Designing a minibinder against XisI

A tyrosine lies on the strand surface of the bacterial protein XisI, offering a binder both an aromatic ring to lean on and a hydroxyl to hydrogen bond with. Hydrophobic side chains share that surface with histidines and aspartates.

The target sequence: MDTRATDREVIEKVLSEYAAIPYAHGNVDTVTVFDRESDHYLLMIVGSENGRRVHGCLVYIDRIGDKIWVQADGTERGMAPALVRAGIPAERIMLAFSSEGAYPYSDVLAA

The starting minibinder, 65 residues long: MPPRLTRRQRRRYRRAARRELRQQGGDPDAEVVAILRARDYVFVLFRDPDGRHAIVTLEVAPDDR

The two are predicted to dock like this:
Amino acid sequence: MDTRATDREVIEKVLSEYAAIPYAHGNVDTVTVFDRESDHYLLMIVGSENGRRVHGCLVYIDRIGDKIWVQADGTERGMAPALVRAGIPAERIMLAFSSEGAYPYSDVLAA
Amino acid sequence: MPPRLTRRQRRRYRRAARRELRQQGGDPDAEVVAILRARDYVFVLFRDPDGRHAIVTLEVAPDDR
């Protein structure tokens, strides 16, 4: 089974859907950054507020080997559930935003 | 879709991002893992020896537009 192309499509679809949610206020954009060659997928917040430059990483996903690593996730509902709904098995999703280490999302579901 | 960065552009943004990371107190041993352009921004991804990531956001220089 060739999962690399499918994984890219799933990740890009999920991030694009989240990026399409409109902001009600401010001069803030959501910028998707998809680099298929390196398998880095980001959802970045960029813009300005009160004359000051504002930027941040809302979501940062890597594909490393056969795993999908969620390196950063500031979404309220969580990227891992969204990725599972879109077709990536929970055991292939690694949560990596804890200083105590990374663990598969399937561990969260088993708890 | 914005054009890919050239080797010369990548070196320039890499140097600028290292300066910015240092000013922010970032790990001096962090390695650049990617230099990605989207719209008028360049994002430089760093990974420190502990496996933590940092992202520096730069604006595309006028000459590179």

That tyrosine is the target's Y60, and at the start the binder's H53 hydrogen bonds to it. Binder residues L36, F43, L45 and I55, spread over three strands, cover the target's V33, L42, M44 and V46. Each trial mutates the template, meaning the best design so far. All structures, and all verdicts on whether binding rises, falls or holds, are computed rather than measured.

In the first trial, the V33→H + L36→T variant shows reduced predicted binding. The binder's L36 rests against the target's V33 and D35, while its own V33 only grazes target H40. The variant cannot be placed reliably, so its contacts are unknown. Trading leucine for small, polar threonine may cost hydrophobic cover, though either mutation could be responsible.

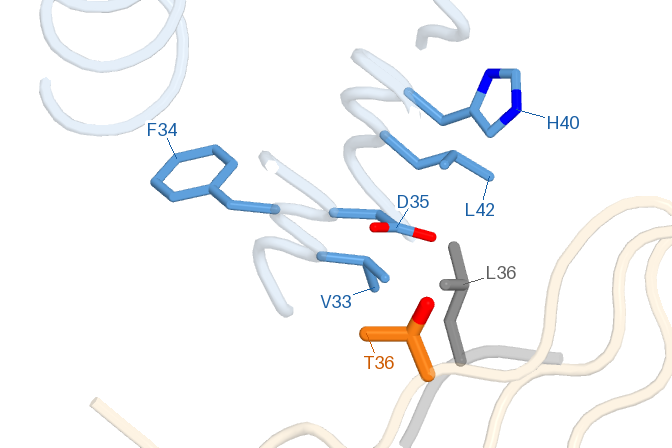
L36→T beside target V33, D35 and H40, with the old side chain gray, the new one orange and target residues blue. These views use one predicted model apiece and draw its polar contacts as dashes; only those that persist from model to model count as bonds in the text.

With Q24→E + V33→E, the binder is predicted to outperform the template. Position 24, in the helix, makes no lasting target contact either way. On the first strand, the new glutamate settles against target H40, plausibly a better partner for a long polar side chain than for valine. It also comes close to the like charge of target D62, yet the pair wins and is carried forward.

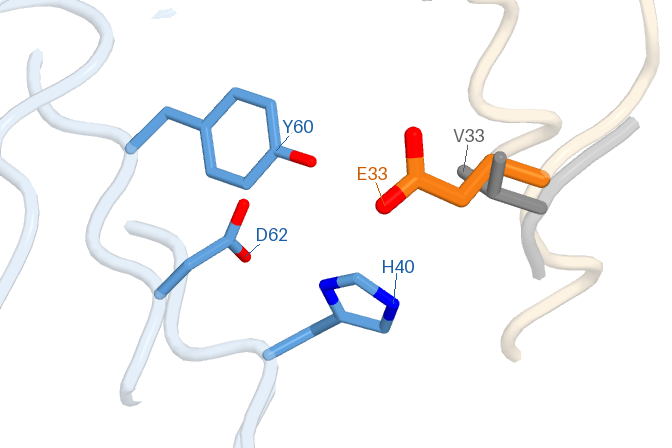
V33→E with target H40, Y60 and D62.

Should P2→N + E33→V + A38→V be made, recognition of the target is expected to deteriorate. Position 2 stays out of the interface, and valine at 38 reaches target V31 as well as V33. Reverting position 33 gives up most of the contact with target H40, a likely cost given the previous trial, although no mutation is isolated here.

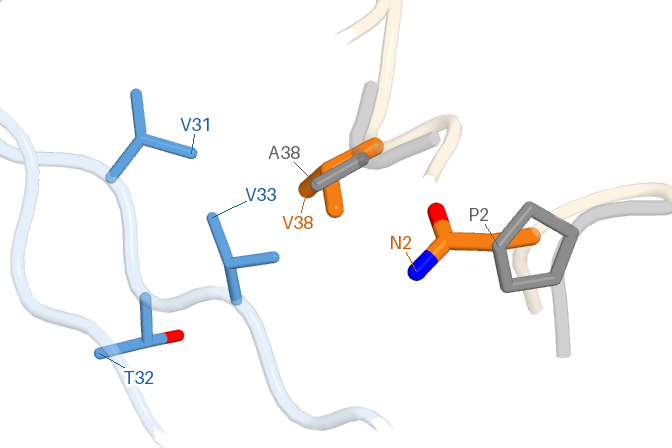
A38→V and P2→N, with target V31, T32 and V33.

Relative to the template, L45→I + H53→L is likely detrimental to predicted binding. Leucine at 53 still touches target Y60, but lacks histidine's hydrogen bonds to Y60 and Q71. Isoleucine at 45, on the second strand, keeps target L42 and Y60 but lets go of H40, as does the binder's E33. Either set of losses could matter, and the template stays.

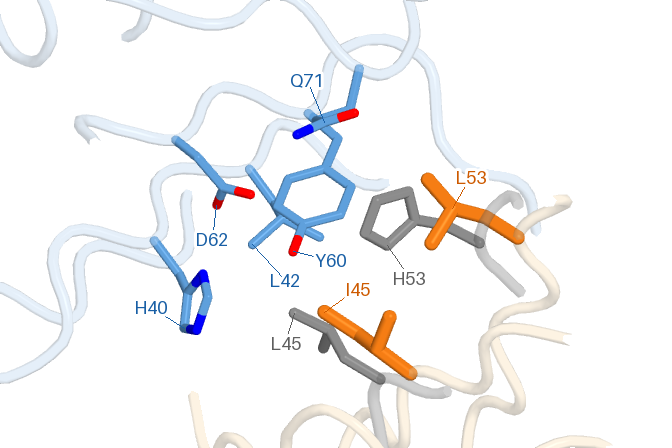
L45→I + H53→L with target H40, L42, Y60 and Q71.

The H53→R + I55→V variant shows improved binding in the model. Both positions lie on the third strand. Arginine stays against target Y60 and Q71, replacing the hydrogen bonds with a salt bridge to target D62, and the binder's E33 no longer crowds that negative charge. Valine, though smaller than isoleucine, adds target L42 and Y60 to M44 and C57. Either could help, and both enter the template.

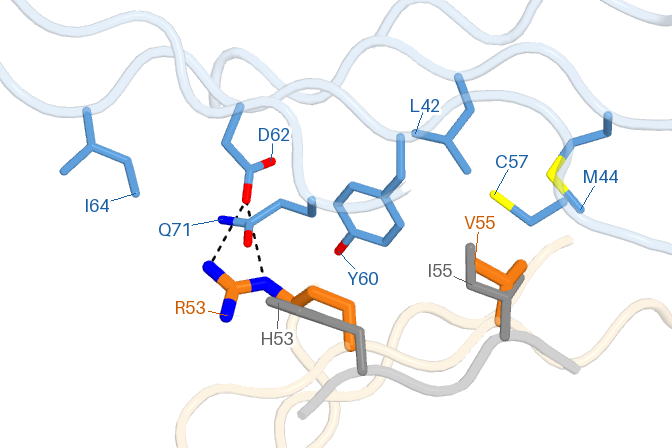
H53→R + I55→V with target L42, M44, Y60, D62 and Q71.

Given A38→R + R52→E, the binder is predicted to underperform the template by a wide margin. Binder A38 only skims target V31, T32 and V33, and R52 brushes target S99. No dependable bound structure emerges for the variant. A long, charged arginine may fit poorly beside the valines, and reversing the charge at 52 may suit this acidic target badly.

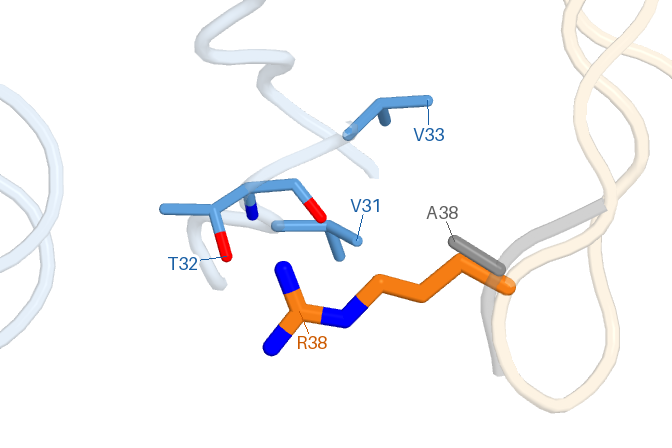
A38→R laid onto the earlier design's pose, near target V31, T32 and V33.

If R4→H + A38→Y is introduced, modelled recognition deteriorates sharply. Loop position 4 holds no steady contact before or after. The binder adopts a different pose, with the tyrosine lying against target V54, H55 and G56 and hydrogen bonding to H55. One reading is that the ring cannot fit where alanine sat, so these new contacts reflect a displaced binder.

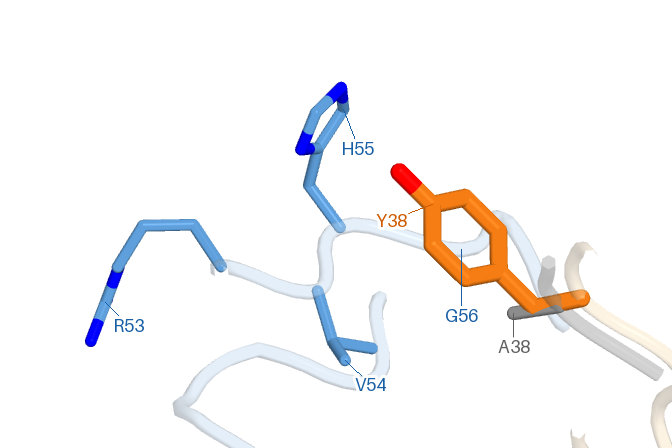
A38→Y with the old binder laid onto the new pose, near target V54, H55 and G56.

A34→S + R53→P + T57→V is likely beneficial for predicted binding. Serine's hydroxyl turns a faint touch into a hydrogen bond with target D35, and valine at 57 keeps threonine's contact with target H55. Proline still sits against target Y60 and Q71. It cannot pair with target D62, but the binder's R47 takes over that salt bridge, and E33 gains a hydrogen bond to target H40. The credit cannot be divided, and all three mutations are kept.

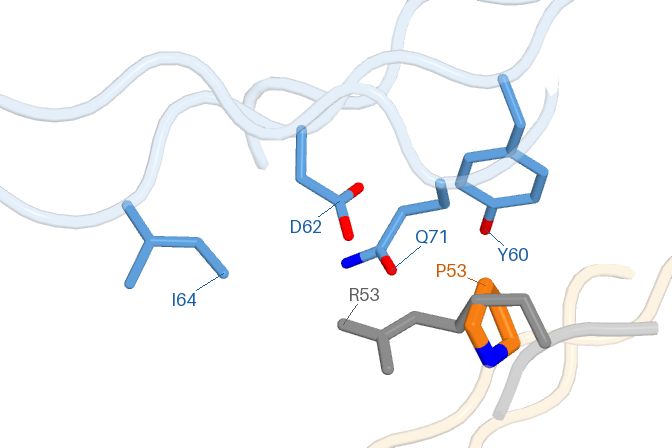
R53→P with target Y60, D62, I64 and Q71.

The R39→L + Y41→F + R47→A variant shows greatly reduced predicted binding. It removes the arginines that pair with target D29 and D62, along with the hydroxyl of the tyrosine resting on target V46. Its position on the target is uncertain. The missing salt bridges are the natural suspects, but the tyrosine change cannot be excluded.

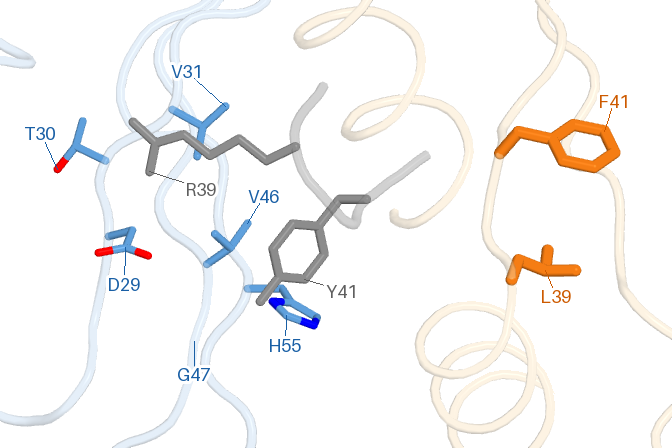
R39→L and Y41→F laid onto the earlier design's pose, near target D29, V31 and V46.

Carrying F43→I + R47→K + V57→K, the binder falls far behind the template in the prediction. Binder F43 spans target V31, V33, M44 and V46, a hydrophobic patch that isoleucine probably covers less well. Lysine preserves the charge at 47, opposite target D62, but adds one at 57, where valine met target H55. With no trustworthy pose, the effects cannot be separated.

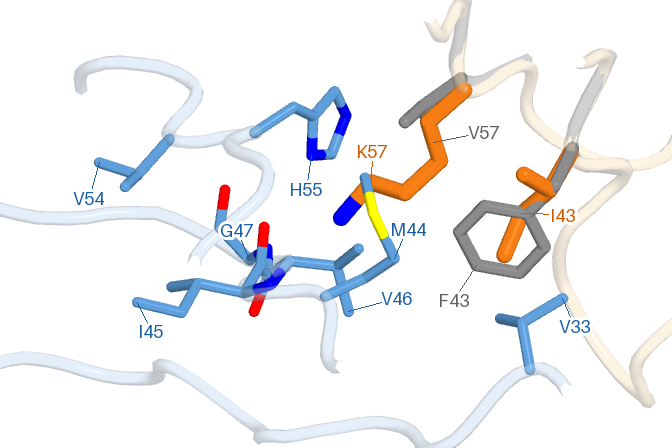
F43→I and V57→K laid onto the earlier design's pose, near target V33, M44, V46 and H55.

Should S34→L + A38→L be made, recognition is expected to deteriorate severely. Leucine at 34 cannot supply serine's hydrogen bond to target D35, and leucine at 38 adds considerable bulk beside target V31 and T32. The model finds no convincing placement, so crowding along the first strand remains an inference.

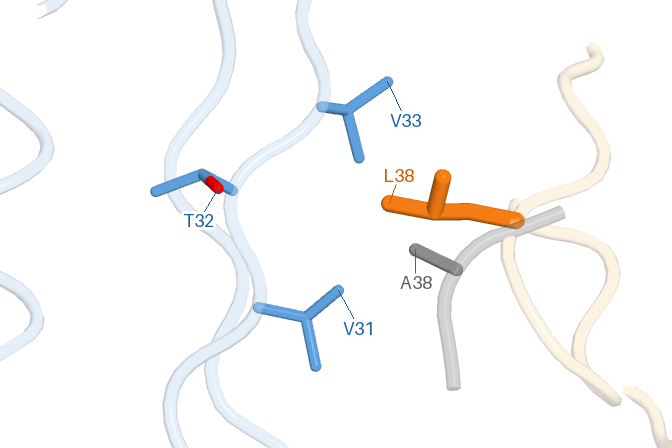
A38→L with target V31, T32 and V33.

A38→V + D48→N is predicted to benefit binding. Valine turns alanine's glancing contact into packing with target V31 and V33, matching a compact hydrophobic side chain to two others. Position 48 has no stable target contact, though shedding a negative charge might help indirectly. Both mutations join the template, which suggests that A38→V lost in the third trial because of its companions or the different template.

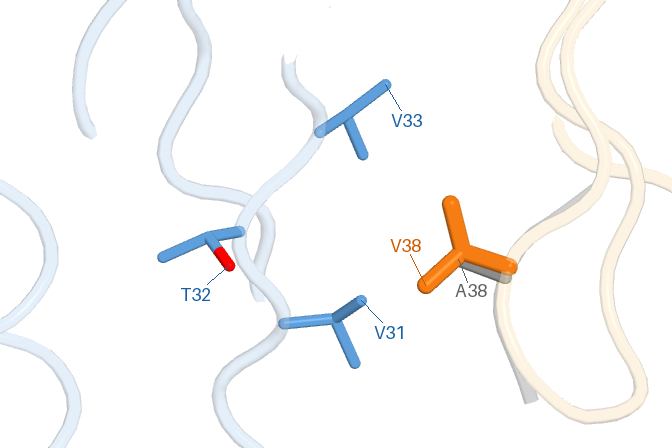
A38→V with target V31, T32 and V33.

The E33→K + R39→K variant shows weaker computed binding. Binder E33 gives up its hydrogen bond to target H40, and R39 its salt bridge to target D29; both lysines scarcely reach the surface. Positive charge alone does not preserve the bridge here, perhaps because lysine lacks arginine's reach and broad hydrogen bonding head.

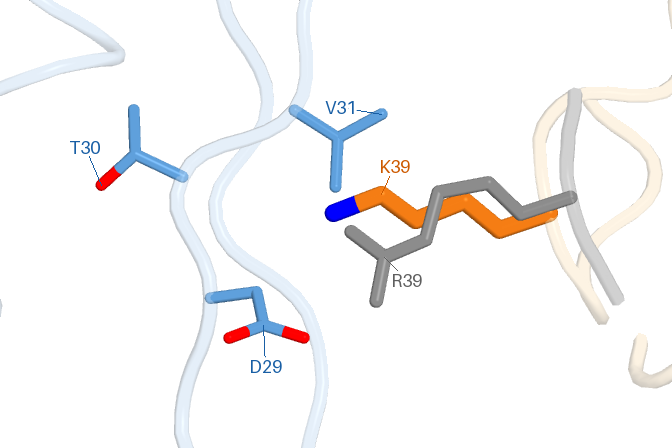
R39→K with target D29, T30 and V31.

With R4→M + R47→P, the binder is predicted to do far worse than the template. Position 4 again stays clear of the target, which points toward 47. Proline there loses the salt bridge to target D62, and the binder's R52 loses its hydrogen bond to the backbone of target S98. Lacking a backbone NH, proline may also distort the second strand.

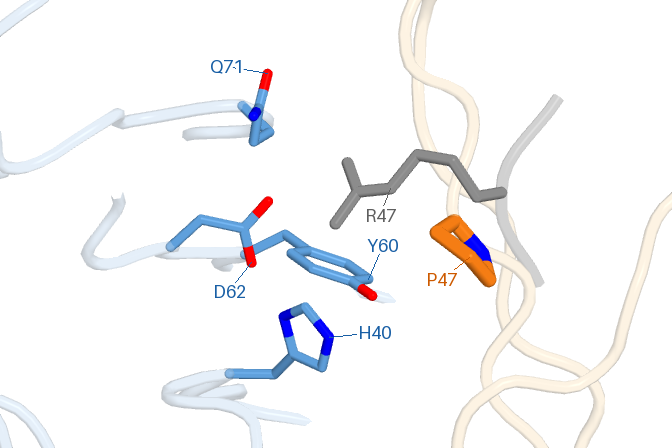
R47→P with target H40, Y60, D62 and Q71.

If L36→V + L45→I is made, predicted recognition drops steeply. Valine still meets target V33 and D35, while isoleucine keeps target H40 and L42 and adds Y60. The binder even gains contacts elsewhere, so the contacts do not explain this result. Both mutations move a branch next to the backbone, which might subtly alter the fit.

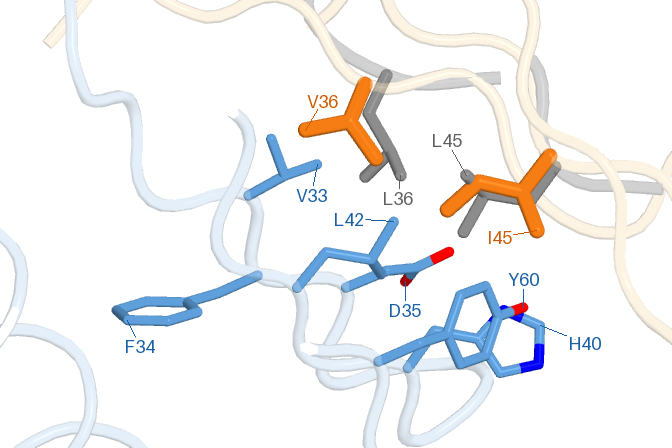
L36→V + L45→I with target V33, D35, H40, L42 and Y60.

Y41→L + L45→Y is likely very detrimental to modelled binding. On the second strand, it removes an aromatic ring from beside target V46 and introduces one where leucine fits against target H40 and L42. The variant settles into no reliable arrangement. Lost cover at 41 and excess bulk at 45 are both possible causes.

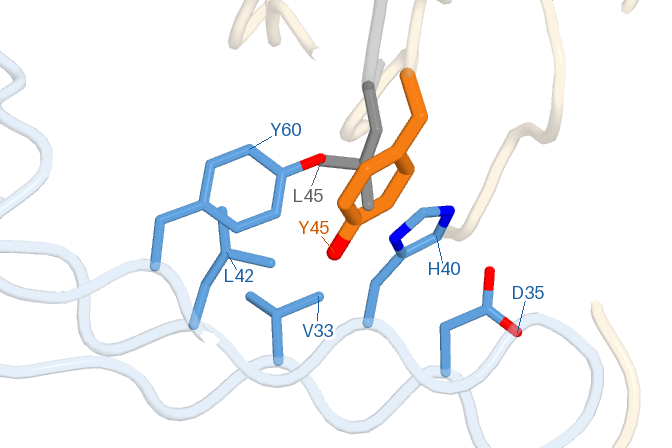
L45→Y with target H40, L42 and Y60.

The P53→D + L58→Y variant shows much lower predicted binding. Aspartate abandons proline's contacts with target Y60 and Q71, possibly repelled by nearby target D62, while position 58 makes no steady contact in either form. Binder L45 and V55 also lose target L42, and a new hydrogen bond from binder Y41 to target D29 evidently does not compensate.

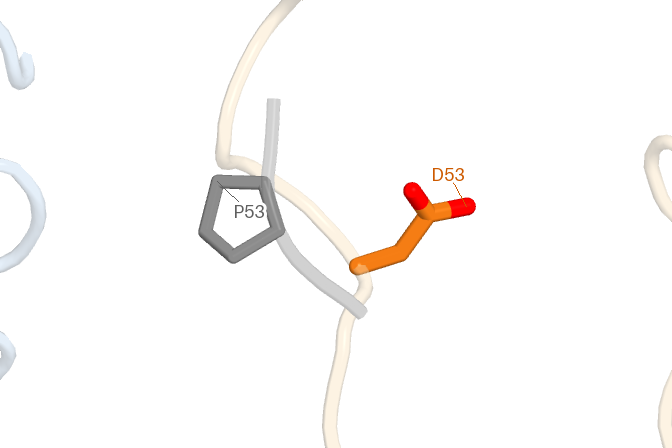
P53→D with the old binder laid onto the new pose and no target residue close enough to draw.

The best design is therefore the template from the twelfth trial, carrying Q24→E + V33→E + A34→S + A38→V + D48→N + H53→P + I55→V + T57→V. It is predicted to bind far better than the start, with a confidently modelled interface.

Its sequence: MPPRLTRRQRRRYRRAARRELRQEGGDPDAEVESILRVRDYVFVLFRNPDGRPAVVVLEVAPDDR

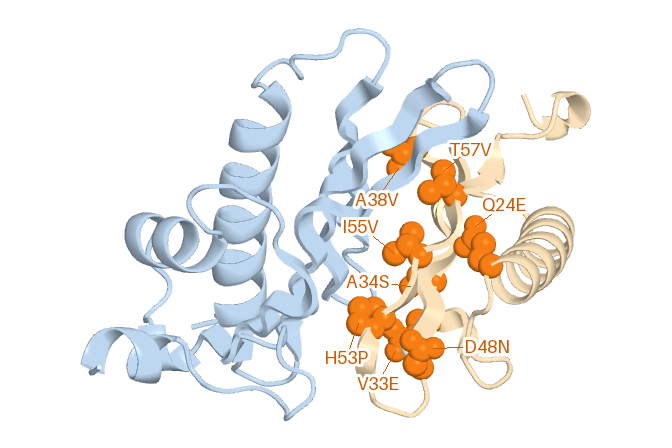
The final complex, with the target pale blue, the binder pale orange and side chains that differ from the start as orange spheres.

For this target, the predictions favor a hydrophobic center ringed by polar partners. Binder F43 covers target V31, V33, M44 and V46, supported by leucines at 36 and 45, tyrosine at 41 and compact valines at 38, 55 and 57. Position 53 should rest on target Y60 and Q71, as arginine and proline do in improved designs. Around the center, the favored pairings are binder E33 with target H40, binder S34 with target D35, and arginines at 39 and 47 with target D29 and D62. Binder R52 hydrogen bonds to the backbone of target A96 and S98.

The predictions disfavor variants with large side chains at 38, acids at 52 or 53, or replacements for E33, L36, F43, L45 or the arginines at 39 and 47, even conservative ones. Because every trial combines mutations, these preferences are inferred, and they are best supported where several trials agree.